Side-chain substitutions in a minibinder against a phosphodiesterase domain

The target is a phosphodiesterase (PDEase) domain-containing protein from Bilateria, and the binder is a helical miniprotein of 72 residues.

Target sequence: MRTQFRTLRQAIIDMVLATEMTRHFEHVNKFANSINKPMAAIEESSSNSEGSDSEGQASIRNSPENRLLIKRMMIKCADVANPCRPLELCIEWAGRISEEYFAQTDEEKRQGLPVVMPVFDRNTCSIPKSQISFIDYFITDMFDAWDAFASLPGLMEHLSENYKYWKGLDDMKCKSLRPPPPP

Starting binder: SEEDERELRKLETEPVPDYREARKMSEEEVEKKIRKYERLARNAKDPKHRGLARLYARAYRRYKNSPFYRNR

Co-folded model of the target and the binder:
Amino acid sequence: MRTQFRTLRQAIIDMVLATEMTRHFEHVNKFANSINKPMAAIEESSSNSEGSDSEGQASIRNSPENRLLIKRMMIKCADVANPCRPLELCIEWAGRISEEYFAQTDEEKRQGLPVVMPVFDRNTCSIPKSQISFIDYFITDMFDAWDAFASLPGLMEHLSENYKYWKGLDDMKCKSLRPPPPP
Amino acid sequence: SEEDERELRKLETEPVPDYREARKMSEEEVEKKIRKYERLARNAKDPKHRGLARLYARAYRRYKNSPFYRNR
Repeated sequence: MRTQFRTLRQAIIDMVLATEMTRHFEHVNKFANSINKPMAAIEESSSNSEGSDSEGQASIRNSPENRLLIKRMMIKCADVANPCRPLELCIEWAGRISEEYFAQTDEEKRQGLPVVMPVFDRNTCSIPKSQISFIDYFITDMFDAWDAFASLPGLMEHLSENYKYWKGLDDMKCKSLRPPPPP
Repeated sequence: SEEDERELRKLETEPVPDYREARKMSEEEVEKKIRKYERLARNAKDPKHRGLARLYARAYRRYKNSPFYRNR
């Protein structure tokens, strides 16, 4: 009974997480294939144009479906841009969001409710590993597709620096936001 | 060449490379992809095909230059 209930509950949680990841990858792939790919095909053909958009580029950018994709990508990137911010802001955000999820998990356990995000258990969570996974699975593909369209090199530079920071902490087996003070 | 033209026509329908797929590739495989698409871009006669080949080469090159690749 207890094992059977735990297995069913975990299966439901896994399906919700898989659905969100699938929607994310579908959106990023749709953006790349509906916008970046046609733009690349046209850009070479209109190389004679002096610094302005060709008719083809404008047609791609202005179609109602593509305007919606661009708007959605801008909103998604703005919502999760914190891993692409300067390091100290990235660390502060990671701390705030982790504490919010820890508090939610604590409350779900206290009320006997299903734990939505079991990884965010305050006693076991590695914040560096969580940030690495977040960047690996959600951030990099999305921002690379957006940078290819919008040309935002500063974001990709900060992302690289911040990822290296989290990897450094994880290599030390540190689970917190900052390394321990030197002895 | 005839093979190169077949490969370029495939790009008209082939999806843009996904980072999830590129992550499964060895460093040597990623570099081979980059060299392939850069060569196709240099030799393509159709400007449409040159643009597509450059997009695919850029996608793999960005993965190679990403923090994942350098820190894995």

The site is built from target helices. One stretch runs from Phe25 through Lys37 to Glu43 and Glu44. Another carries Thr140 among the acidic Asp136, Asp141, Asp144 and Asp147, and a third includes Ser160 and Tyr163. All structures and outcomes here come from computational prediction, and none from a binding experiment. Each mutant is made from the best design so far, the incumbent, and compared with it.

Mutant 1. K48A, in binder helix 4, is predicted to be neutral. Lys48 rests against target Ala41, whereas alanine only grazes target Ala41 and Ser45. The long side chain therefore seems to contribute little, and the starting design remains the incumbent.

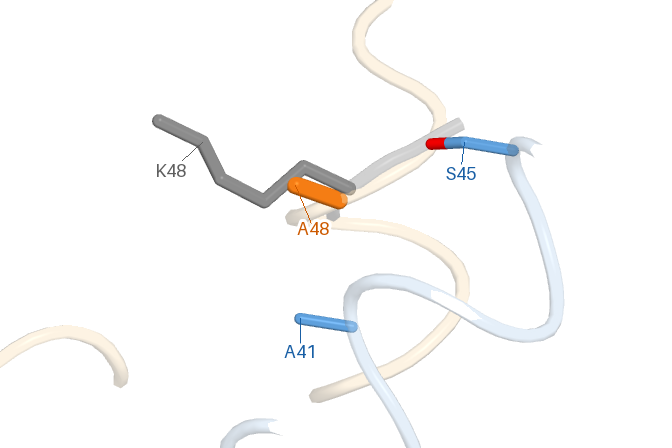
K48A near target Ala41 and Ser45, with the old side chain gray, the new one orange and target residues blue. These views use one predicted model apiece and draw its polar contacts as dashes; the text counts only contacts that most of the models share.

Mutant 2. With F68Q, in helix 5, predicted binding is much stronger. Phe68 lies against target Asp136 and Tyr163. Glutamine keeps the Tyr163 contact, meets target Ile135 and hydrogen-bonds to target Thr140, which a phenyl ring cannot do in the same way. Binder Arg20 and Arg23 also gain hydrogen bonds, so the amide may both suit this partly polar patch and help seat helix 2. This mutant becomes the incumbent.

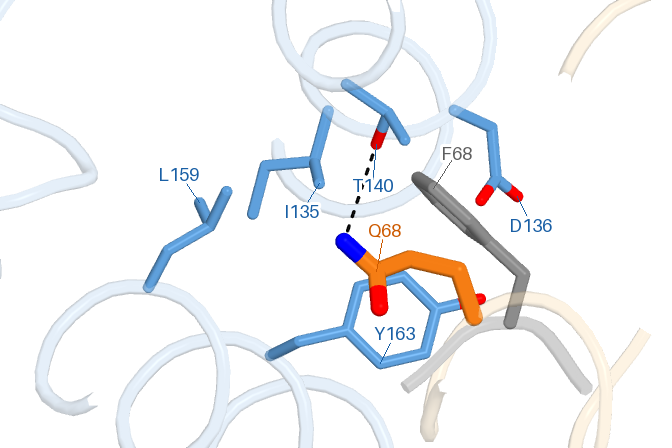
F68Q among target Ile135, Asp136, Thr140, Leu159 and Tyr163.

Mutant 3. Y63R, in helix 4, is predicted to be harmful. Tyr63 hydrogen-bonds to target Asp144, while arginine finds no stable partner, and binder Arg23 loses its salt bridge to target Asp136. A positive charge near an acidic surface does not guarantee an ion pair. Tyr63 stays.

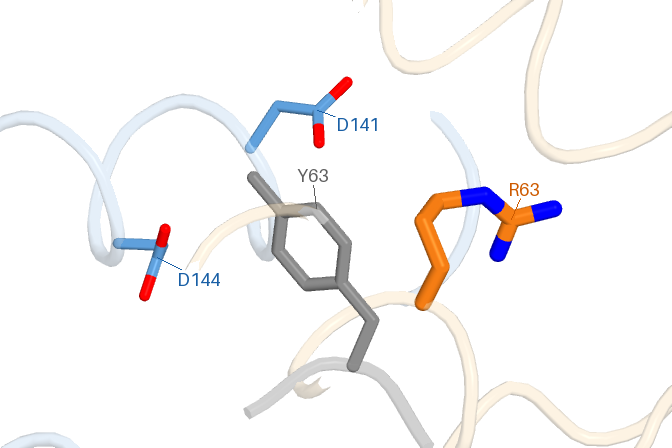
Y63R beside target Asp141 and Asp144.

Mutant 4. The helix 2 substitution R20E is predicted to be strongly deleterious. Arg20 leans on target Phe25 and makes a backbone hydrogen bond with target Asp141; glutamate merely brushes Phe25. Binder Tyr19 and Arg23 also lose contacts with target Asp136. Repulsion from the target's aspartates is a likely cause, and Arg20 is retained.

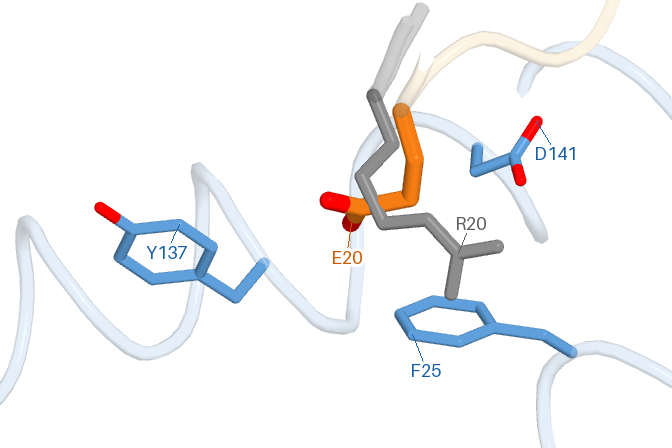
R20E with target Phe25, Tyr137 and Asp141.

Mutant 5. Combining R23A in helix 2 with P67I in helix 5 makes predicted binding weaker. Arg23 forms a salt bridge with target Asp136 and a hydrogen bond with target Tyr137, while Pro67 sits against target Ser160 and Lys164. Neither replacement holds a lasting contact, and the binder shifts on the target. Either loss could be responsible, and both substitutions are dropped.

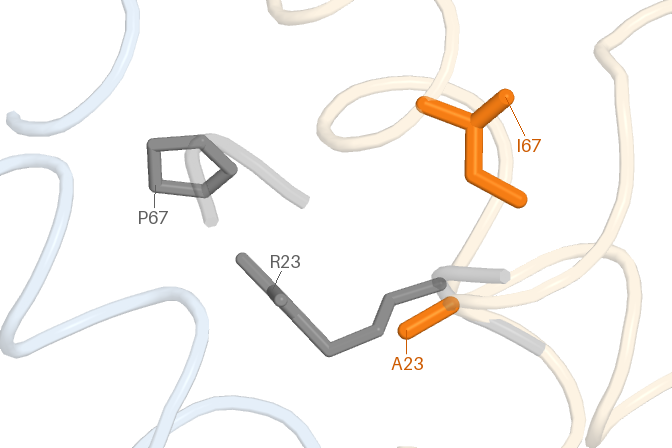
R23A and P67I, with the old binder superimposed on the new pose.

Mutant 6. P15H, in the loop after helix 1, is predicted to be very harmful. Pro15 hardly reaches target Asn33, and histidine gains a hydrogen bond to it. However, binder Tyr56 loses its hydrogen bond to target Lys37, and binder Arg58 its salt bridge to target Glu43. The bulky ring may disturb how the binder sits, outweighing the local gain. The incumbent stands.

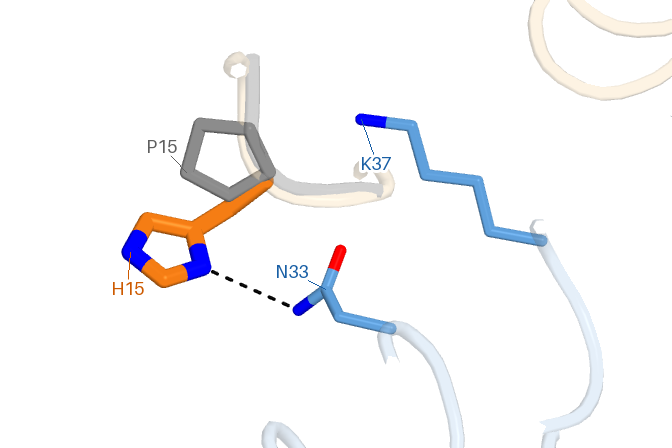
P15H next to target Asn33 and Lys37.

Mutant 7. R62K, in helix 4, is predicted to be beneficial. In the incumbent, Arg62 pairs with target Asp144 alone; lysine lies against that residue and bridges to both it and target Asp147. Its compact charged tip may fit better between the two carboxylates. Binder Tyr63 loses its hydrogen bond to target Asp144, so that bond appears dispensable. Lys62 is carried forward.

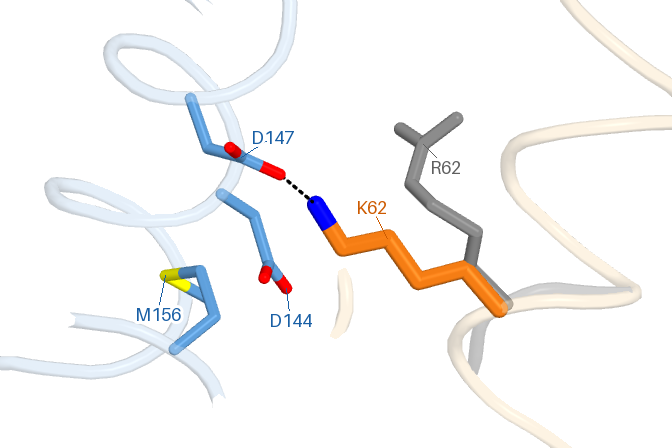
R62K with target Asp144, Asp147 and Met156.

Mutant 8. L11E in helix 1 and Q68Y in helix 5 are together predicted to be severely deleterious. In the incumbent, Leu11 makes a backbone hydrogen bond with target Lys37, and Gln68 bonds to target Thr140. The mutant cannot be placed reliably on the target, so its contacts are unknown and the blame cannot be divided. Neither substitution is kept.

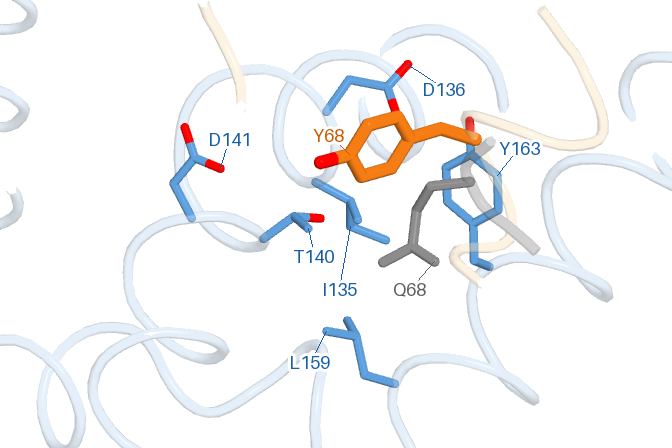
Q68Y among target Ile135, Asp136, Thr140, Asp141, Leu159 and Tyr163.

Mutant 9. After Q68F, which restores the starting residue, predicted binding is much weaker. The ring contacts target Ile135, Thr140, Leu159, Ser160 and Tyr163, a broader patch than glutamine covers. Yet the hydrogen bond to Thr140 disappears, as do the bonds from binder Arg20 to target Asp141. As in mutant 2, polar pairing seems to matter more here than hydrophobic coverage. Gln68 stays.

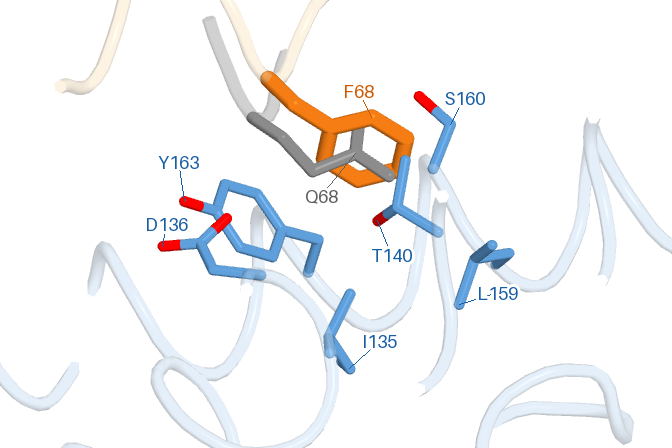
Q68F among target Ile135, Asp136, Thr140, Leu159, Ser160 and Tyr163.

Mutant 10. L11F, in helix 1, is predicted to be harmful. Both residues make the backbone hydrogen bond with target Lys37, but binder Glu12 loses its own bond to that lysine, and binder Leu55 no longer presses against it. The larger ring may unsettle its neighbors, and leucine is kept.

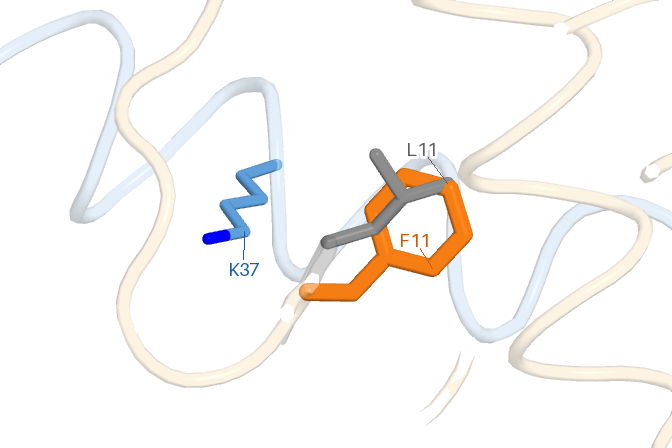
L11F beside target Lys37.

Mutant 11. The helix 4 pair R50L and G51A is predicted to be deleterious. Leucine cannot reproduce the salt bridge from Arg50 to target Glu44. Ala51 fits against target Ala41 and Glu44, where glycine makes little contact. The lost ion pair plausibly outweighs the added packing, although neither substitution is tested alone. The incumbent is unchanged.

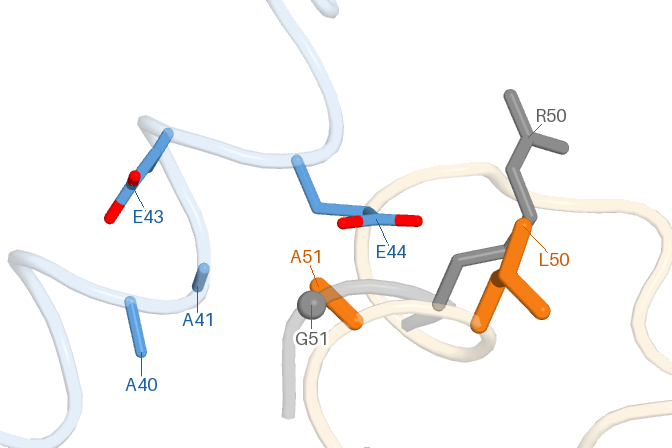
R50L and G51A with target Ala40, Ala41, Glu43 and Glu44.

Mutant 12. When R50K accompanies Q68F, predicted binding is far weaker. Lys50 touches target Glu44 without arginine's salt bridge, and Phe68 gives up glutamine's contacts, only skimming target Tyr137. Q68F is very harmful by itself in the predictions, so this result says little about lysine at position 50. Both are discarded.

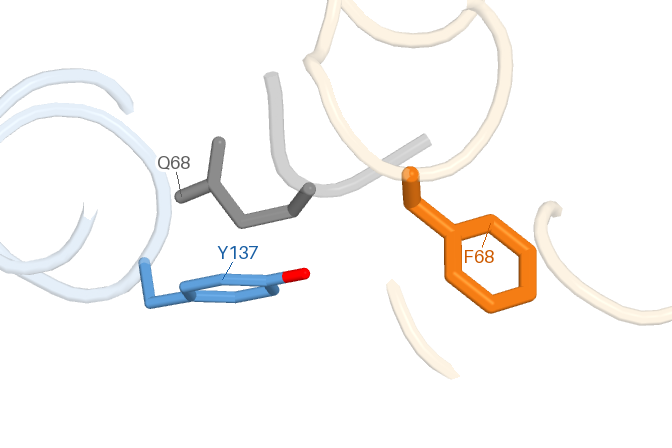
Q68F near target Tyr137, with the old binder superimposed on the new pose.

Mutant 13. T13D in helix 1, together with R20H in helix 2, is predicted to be harmful. Binder position 13 scarcely meets target Lys37 in either form. His20 preserves the contact with target Phe25 and the backbone bond with target Asp141, but a hydrogen bond replaces the salt bridge to that aspartate. Both substitutions make the binder more negative, which may suit this acidic site poorly. Their effects cannot be separated, and neither is retained.

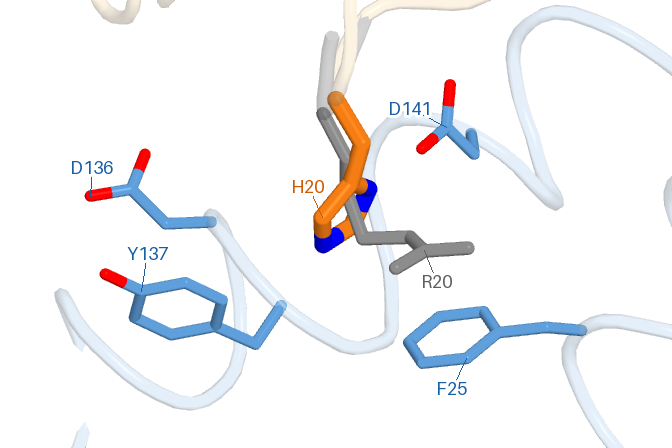
R20H with target Phe25, Asp136, Tyr137 and Asp141.

Mutant 14. D18T, in the loop before helix 2, and R54K, in helix 4, are jointly predicted to be helpful. Threonine removes a negative charge close to target Asp141 while making little contact itself. Lys54 forms a salt bridge with target Glu44, which Arg54 only brushes in the incumbent. Either change could supply the gain, which comes even though binder Arg20 loses its salt bridge to target Asp141. Both are carried forward.

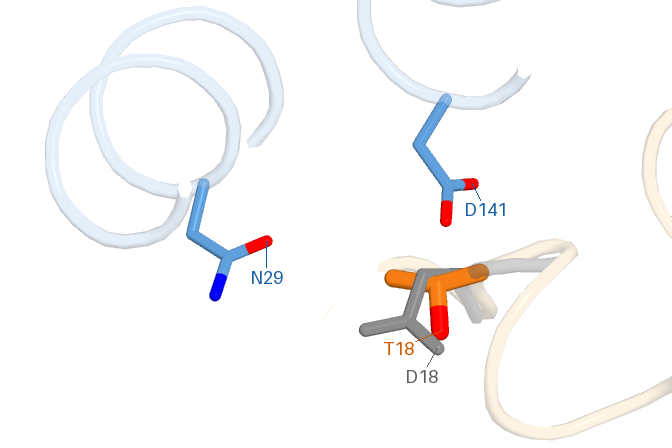
D18T near target Asn29 and Asp141.

Mutant 15. P15S in the loop after helix 1, with L52F in helix 4, is predicted to be harmless but brings no gain. Serine, like proline, has only a glancing contact with target Asn33, and Phe52 covers target Lys37 and Ala41 as leucine does. Unless the two effects cancel, proline is not essential, and the loss in mutant 6 probably reflects histidine itself. The incumbent is kept.

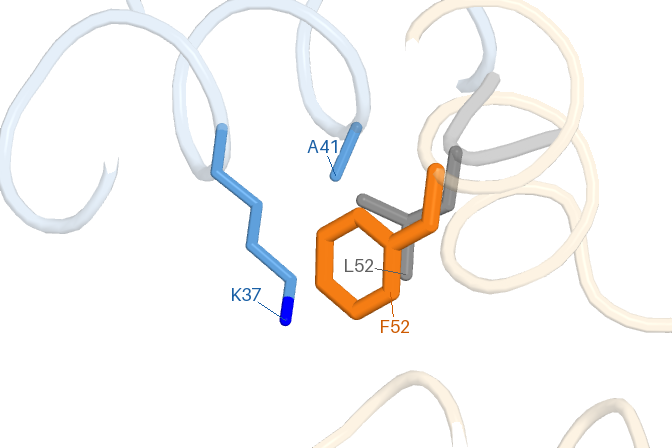
L52F against target Lys37 and Ala41.

The best design overall is mutant 14, which carries D18T, R54K, R62K and F68Q. Its interface is modelled with confidence, and its predicted binding is much stronger than that of the starting design.

Final binder: SEEDERELRKLETEPVPTYREARKMSEEEVEKKIRKYERLARNAKDPKHRGLAKLYARAYRKYKNSPQYRNR

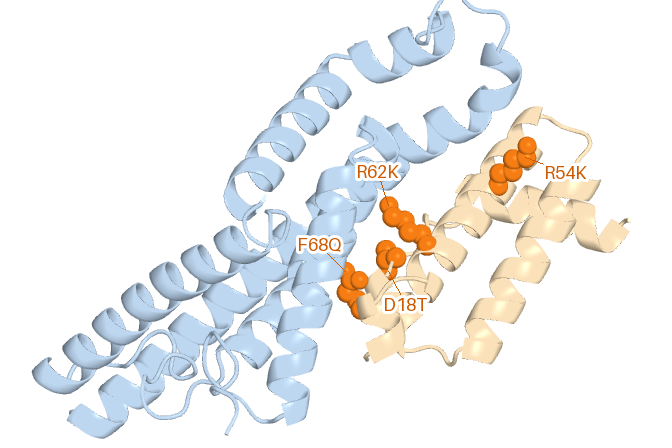
The final complex, with the target pale blue, the binder pale orange and side chains that differ from the start as orange spheres.

The predictions favor a binder that meets the target's carboxylates with well-placed positive charges. Binder Arg23 pairs with target Asp136, Arg50 and Lys54 with target Glu44, Arg58 with target Glu43, and Lys62 with target Asp144 and Asp147. Arginine is the preferred residue of those tried at binder position 20, beside target Phe25 and Asp141, and a neutral residue appears suitable at position 18. The clearest preference is for glutamine at binder position 68, where it hydrogen-bonds to target Thr140 while resting on target Ile135 and Tyr163.

Around target Lys37, the favored design uses backbone hydrogen bonds from binder residues 11, 12 and 14, a hydrogen bond from binder Tyr56, and nonpolar packing from binder Val16, Leu52 and Leu55. The predictions argue against phenylalanine at binder positions 11 and 68, histidine at 15, glutamate at 20 and arginine at 63. Less directly, the paired substitutions argue against removing the charges at 23 and 50. A new local contact is best avoided when it costs polar bonds elsewhere in the interface.